Interviewer: The target is the bacterial toxin HigB-2: MIIFETTVFTKIIHSLMPDDEYRLLQNHIIESPDTGELIKGSGGLRKVHWKLQGRGKRGGVRVIYYWAINDDQIFMLYEYPKSEQENLTHEQLSALKKLVESEFR

The starting design is a 94-residue minibinder: SIDIERIASLLLKFRVSDPKHANPKIGRKLRKIGRKVGRMFYKKYGKKEFPSEYDRIKAILKFVKNYFEKKGIPVSENDFIFVYAVARDYVDAQ

This is the structural model for those sequences.
């Protein structure tokens, strides 16, 4: 299993958690790639909730990823604090869907 | 055969995260190869600035491809990309 990241994801994840915690998030997804809930109308994007360590119960983030099942690849696309957004905006969803479609059809 | 240009285009859009391999024994072997390819690339180019990020990615991929071709060993695309990522990280750490 190979994990890819968008530039946006890489920038955000480094500001949110230490490398050791990010490895726990990666392992969580690698062990159960279908753990994230499919986002309707997204062409296969998944959303998983992750609680940030050292923040008590306040540190909830949503992680958006794509599982390329046939290629055994995970694409970490985006993340946002749950307190800032309930769901992706239409513009965010459209941009992420376009990115995935251009690569995977 | 490995399509360098397609893989370079993918890697321009997406960074490979700190690579992991499901089989630890295979992972250690591929990481050893990646460091070797990284040393060979750095010996030739050092910290050279390439005309674009795409060109640098392609140059590293070509070194990885040449290594596997010389050995005559088939390699999966994911294992190929794994070795590239290790080589890239080696070169970046210098």
């Amino acid at each position: 299993m190979i994990i890819f990241e968008t530039t946006v994801f890489t920038k955000i994840i480094h500001s949110l958690m230490p490398d050791d915690e990010y490895r726990l998030l990666q392992n969580h997804i690698i062990e159960s790639p279908d753990t994230g809930e499919l986002i309707k109308g997204s062409g296969g994007l998944r959303k998983v909730h992750w609680k940030l360590q050292g923040r008590g119960k306040r540190g909830g983030v949503r992680v958006i990823y794509y599982w390329a099942i046939n290629d055994d690849q995970i694409f970490m696309l985006y993340e946002y604090p749950k307190s800032e957004q309930e769901n992706l905006t239409h513009e965010q969803l459209s941009a992420l869907k376009k990115l995935v479609e251009s690569e995977f059809r | 055969s490995i399509d360098i240009e397609r893989i370079a285009s993918l890697l321009l859009k997406f960074r490979v995260s700190d690579p992991k391999h499901a089989n630890p024994k295979i992972g250690r072997k591929l990481r050893k190869i990646g460091r070797k390819v990284g040393r060979m690339f750095y010996k030739k180019y050092g910290k050279k600035e390439f005309p674009s990020e795409y060109d640098r990615i392609k140059a590293i991929l070509k070194f990885v491809k040449n290594y596997f071709e010389k050995k005559g060993i088939p390699v999966s695309e994911n294992d190929f990309i794994f070795v590239y990522a290790v080589a890239r990280d080696y070169v970046d750490a210098q």

Where do they meet?

Designer: Along a target strand running from I2 to T6. The binder's R15 and S17 make backbone hydrogen bonds to it, while binder residues L10, F14, V16 and I81 gather around the target's F4. The binder's N78 and F82 cover target I2, and salt bridges reach target R23 and E103. All structures and binding effects here come from computation, not measurement.

Interviewer: How would you classify the effect of the binder mutation I81L on binding: increased, decreased or unchanged?

Designer: Increased, by prediction. In the binder's fourth helix, isoleucine touches target F4, whereas leucine touches both I2 and F4. Leucine branches farther from the backbone, a shape that may fit this hydrophobic patch better. I81L is carried forward as the running best.

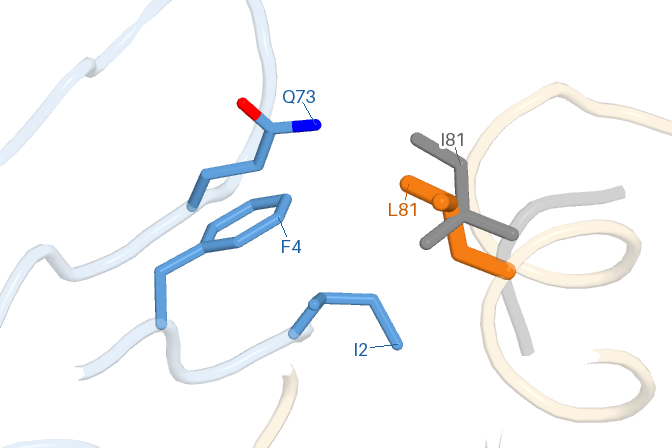
I81L beside target I2, F4 and Q73, with the old side chain gray, the new one orange and target residues blue. Only one of the repeated predictions is pictured each time, with dashes for its possible hydrogen bonds; the discussion ignores those that don't recur across predictions.

Interviewer: Is the D18R+K70E design a weaker or stronger partner for the target?

Designer: Apparently neither, as modelled. On the binder's strand, D18 forms a salt bridge with target R23. Arginine puts a like charge near R23 but bridges to target D19, which may compensate. Position 70, in the third helix, has no stable target contact either way. Neither mutation is kept.

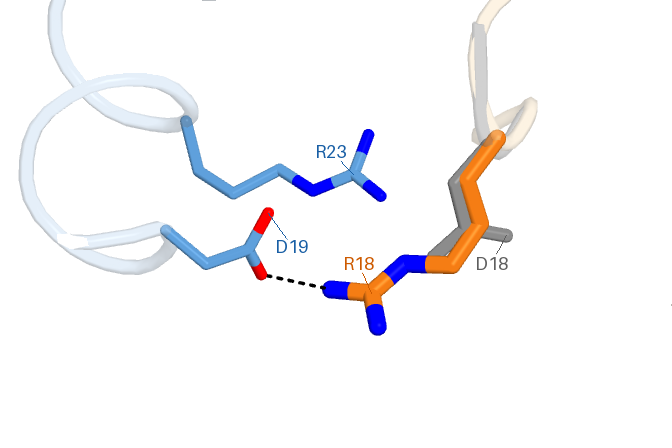
D18R with target D19 and R23.

Interviewer: True or false: D18R alone weakens binding.

Designer: False; predicted binding barely shifts. Arginine again exchanges the bridge to target R23 for one to target D19, while still resting against R23. The trade seems about even without K70E too, and the running best stays.

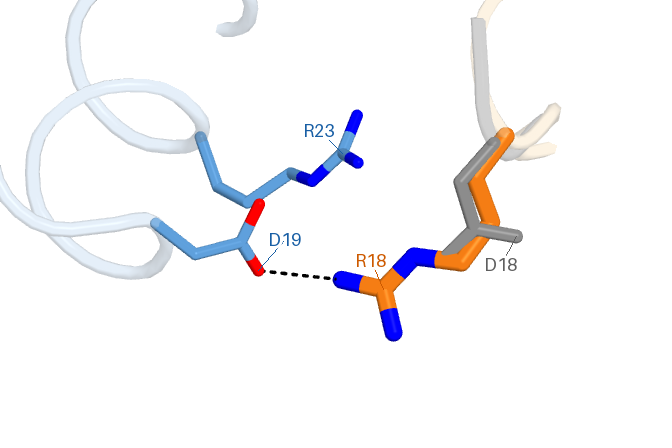
D18R on its own, near target D19 and R23.

Interviewer: Compare S1D+L81I with the running best: which binds more tightly?

Designer: The running best, by a wide predicted margin. Binder position 1 makes no lasting target contact before or after, and position 81 touches target I2 and F4 with either side chain. Undoing I81L is a plausible contributor, but the contacts don't explain so large a drop, and S1D may share in it.

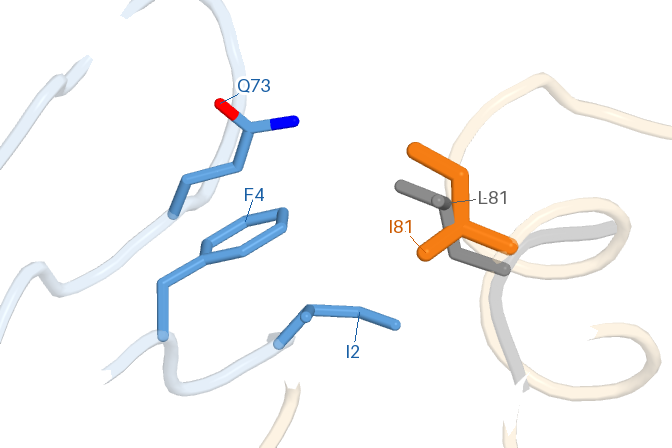
L81I with target I2, F4 and Q73.

Interviewer: Does R15G cost us anything in binding?

Designer: Yes, a great deal of predicted binding is lost. This binder loop residue keeps its backbone hydrogen bond to target E5, so the contacts offer no explanation. Glycine may make the loop more flexible and costlier to hold against the target's strand.

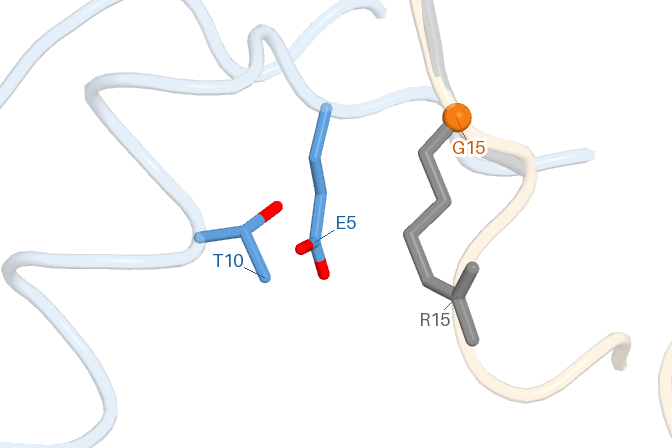
R15G with target E5 and T10.

Interviewer: How would binding shift if the binder took on V16F+L81F?

Designer: It is expected to weaken sharply. Loop residue 16 moves from target F4 to I2, while residue 81 still touches both. The binder's P19 gains contacts with target R23, Q26 and I30, but its L10 leaves target F4, its S17 stops packing against target I3, and its D18 loses the salt bridge. Two added rings may crowd the patch, though their effects can't be separated.

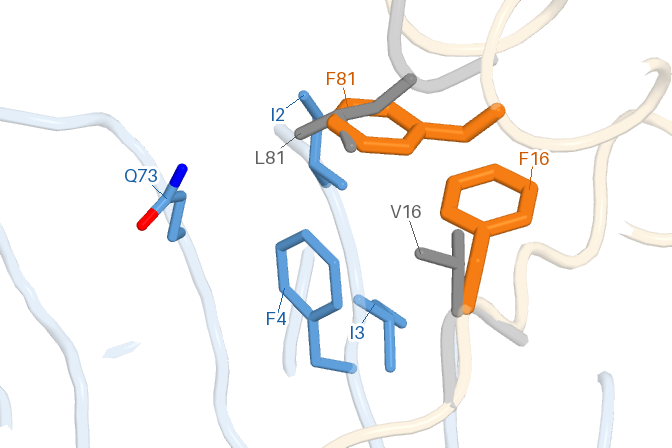
V16F+L81F with target I2, I3, F4 and Q73.

Interviewer: Classify binding after S17G: increased, decreased or unchanged?

Designer: Greatly decreased, in the prediction. Serine, on the binder's strand, lies against target I3 and E5 and hydrogen-bonds to E5 and Q26. Glycine keeps only the backbone bond to I3. That suggests the small hydroxyl side chain does useful work, and glycine may also loosen the strand.

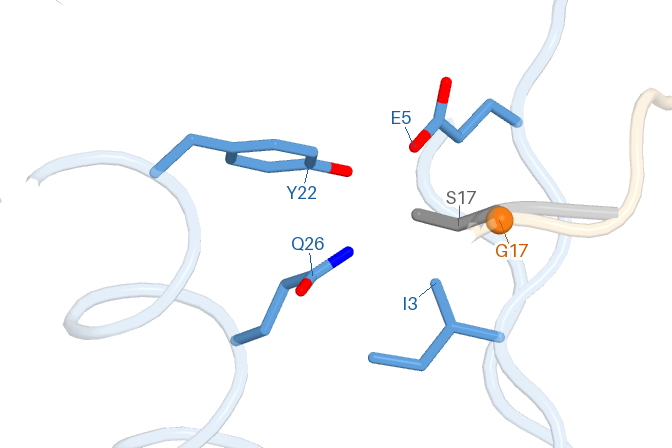
S17G with target I3, E5, Y22 and Q26.

Interviewer: Does K20M+L81T make a weaker or stronger partner?

Designer: Much weaker, it appears from the model. Strand residue 20 trades a hydrogen bond to target N27 for packing along R23, Q26, N27 and I30, and binder V16 picks up target I2. Threonine at 81 still touches target I2 and F4, but is smaller and more polar, which may suit them poorly. Either mutation could be responsible; extra contacts alone don't ensure a gain.

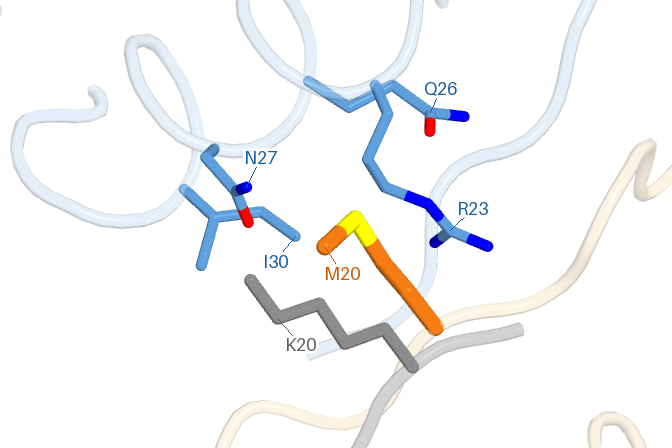
K20M with target R23, Q26, N27 and I30.

Interviewer: True or false: K20D makes this a weaker binder.

Designer: False; computed binding is about the same. Lysine's hydrogen bond to target N27 disappears, and aspartate only grazes target M1 and R23. That bond therefore seems dispensable in this pose. The running best still carries just I81L.

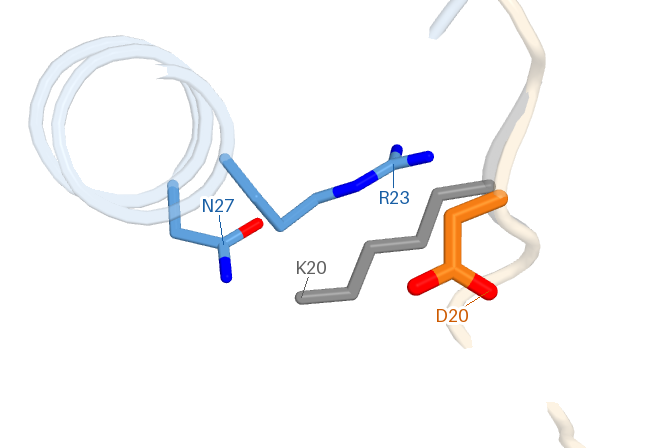
K20D with target R23 and N27.

Interviewer: Which holds the target more tightly, V16D or the running best?

Designer: The running best is predicted to, by far. Valine in the binder's loop rests on target F4. With aspartate, the binder can't be placed reliably, so its contacts are unknown. A likely reason is the cost of burying a charge against a hydrophobic ring.

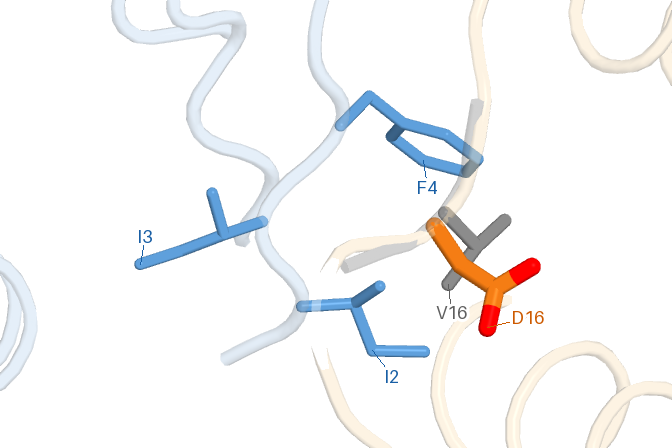
V16D with target I2, I3 and F4.

Interviewer: Is there any binding cost to S17I?

Designer: Yes, modelled binding falls. Isoleucine keeps the backbone bond to target I3 and the packing against I3 and E5, but cannot make serine's hydrogen bonds to E5 and Q26. Binder D18 also loses its salt bridge, and L81 its contact with target I2. Together with S17G, this suggests that packing only partly replaces the hydroxyl.

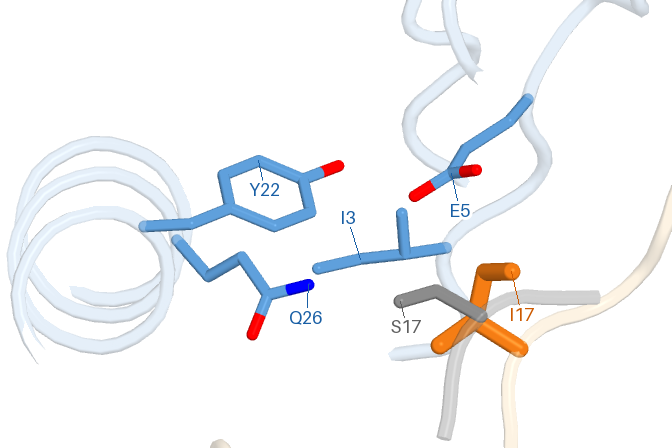
S17I with target I3, E5, Y22 and Q26.

Interviewer: How would binding move with R15G+D18Y?

Designer: It would likely weaken a great deal, the prediction says. Residue 15 keeps its backbone bond, but tyrosine at 18 gives up aspartate's hold on target R23 and finds no lasting replacement. Binder S17 stops packing against target E5, while K20 gains a salt bridge to target E31. R15G is very damaging alone, so tyrosine's share is unclear.

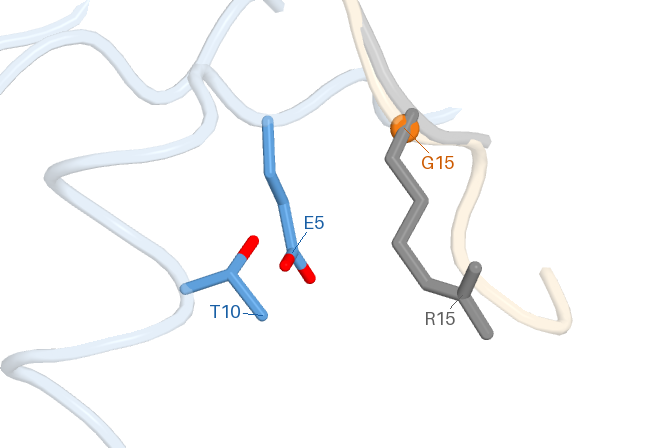
R15G near target E5 and T10.

Interviewer: Is binding increased, decreased or unchanged by K13Y+F14L?

Designer: Decreased, and heavily, as computed. Both sit in the binder's first helix. K13 forms a salt bridge with target E103, whereas tyrosine only brushes target E5, T6 and T7. Leucine at 14 keeps target F4, T6 and F75 but loses E5, L99 and E103, and the binder shifts. Losing this reach to the target's last helix probably matters, though neither mutation is isolated.

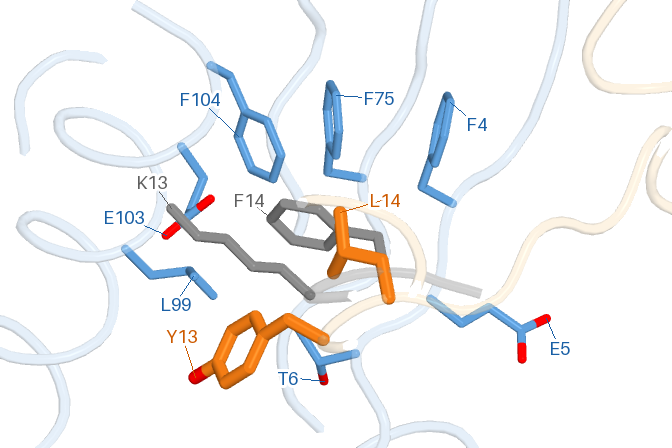
K13Y+F14L with target residues including F4, T6, F75, L99 and E103.

Interviewer: Is R15Y+N78V a weaker or stronger partner?

Designer: Far weaker, by prediction. N78, in the binder's fourth helix, hydrogen-bonds to target Q73 and the backbone of D71 and D72. Valine has no amide and keeps only the packing against target I2. Tyrosine at 15 retains the backbone bond, but the binder moves and its D18 loses the salt bridge. The missing hydrogen bonds are a plausible cause, though R15Y may contribute.

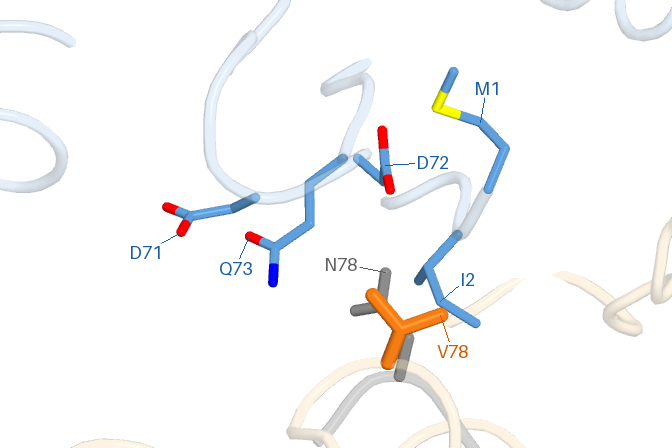
N78V with target M1, I2, D71, D72 and Q73.

Interviewer: True or false: D18R+P19V weakens the binder's hold.

Designer: False, it is predicted to become a stronger binder. The pose changes: residue 18 gives up its bridge to target R23, and arginine makes a backbone bond and a salt bridge with target E5 and lies against T10, although R23's like charge stays close. Valine at 19 packs against target F4, where proline has no stable target contact. Binder R6 gains a bridge to target E103, K13 reaches target L99, and F14 reaches target L77. In exchange, L10 and F14 leave target F4, and F14 leaves target T6.

Proline lacks a backbone NH and fits poorly in strands, so replacing it may let the strands pair in a new alignment. D18R alone is neutral, which points to P19V or the combination. Both mutations join I81L in the running best.

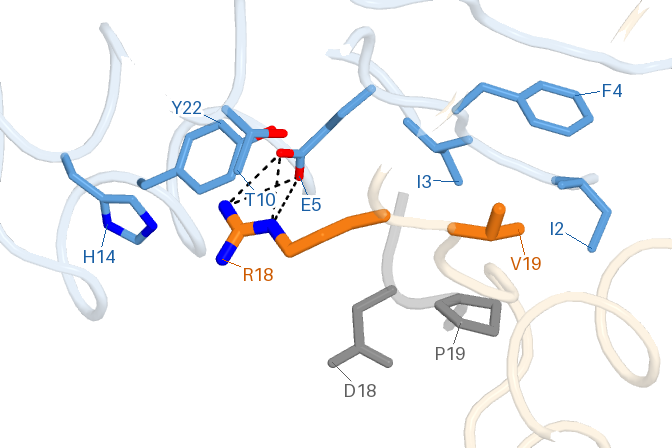
D18R+P19V, with the old binder laid onto the new pose, near target residues including F4, E5 and T10.

Interviewer: Compare A22M with that running best: which binds more tightly?

Designer: The running best does, in the model. Alanine, in the loop after the binder's strand, makes a backbone bond with target M1 and nestles against M1 and I30. Methionine holds none of these, perhaps because it is too bulky. The binder shifts: its L10 and F14 regain target F4, and F14 regains target T6. Meanwhile R6, L10 and K13 lose target E103, F75 and L99, respectively. A22M is dropped.

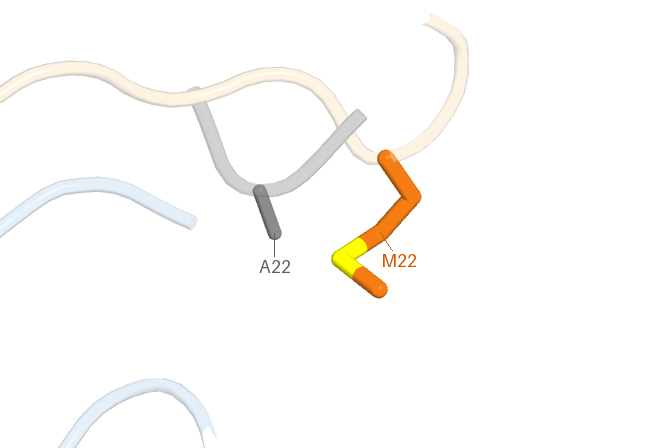
A22M, with the old binder laid onto the new pose and no target residue close enough to be drawn.

Interviewer: Which design is best overall?

Designer: I81L+D18R+P19V, which is predicted to bind far better than the start and has a confidently modelled interface: SIDIERIASLLLKFRVSRVKHANPKIGRKLRKIGRKVGRMFYKKYGKKEFPSEYDRIKAILKFVKNYFEKKGIPVSENDFLFVYAVARDYVDAQ

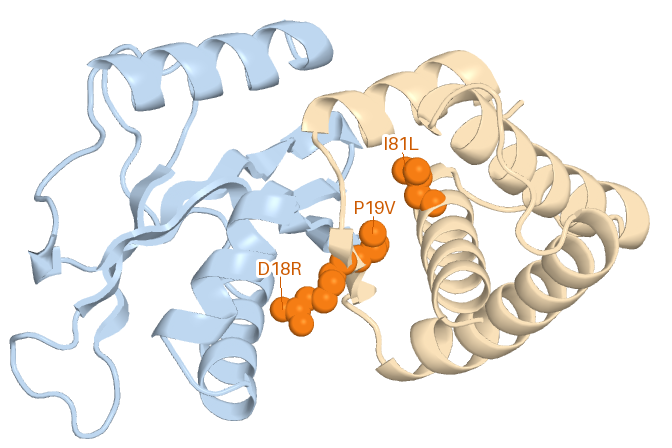
The whole final complex, target pale blue and binder pale orange, with the side chains of I81L+D18R+P19V as orange spheres.

Interviewer: So what does this target want from a binder?

Designer: The predictions favor extended backbone pairing along target M1 to T7, supplied by binder residues 15, 17, 18, 20 and 22. They favor a small hydrogen-bonding serine at 17, arginine at 18 together with valine at 19, and a small alanine at 22. Valines at 16 and 19 give target F4 a compact hydrophobic cover.

On one flank, the best design sets L10 and F14 against the target's hydrophobic surface around F75, with positive R6 and K13 meeting target E103. On the other, N78 and F82 cover target I2, and the asparagine bonds to target D71 through Q73. Leucine is favored at 81 in the earlier pose, though it isn't among the final contacts.

The predictions argue against glycine at 15 or 17, isoleucine at 17, a negative charge at 16 and bulk at 22. Less certainly, because the mutations come in pairs, they disfavor aromatic rings at 16 and 81, threonine at 81, and giving up K13's charge, F14's ring or N78's amide.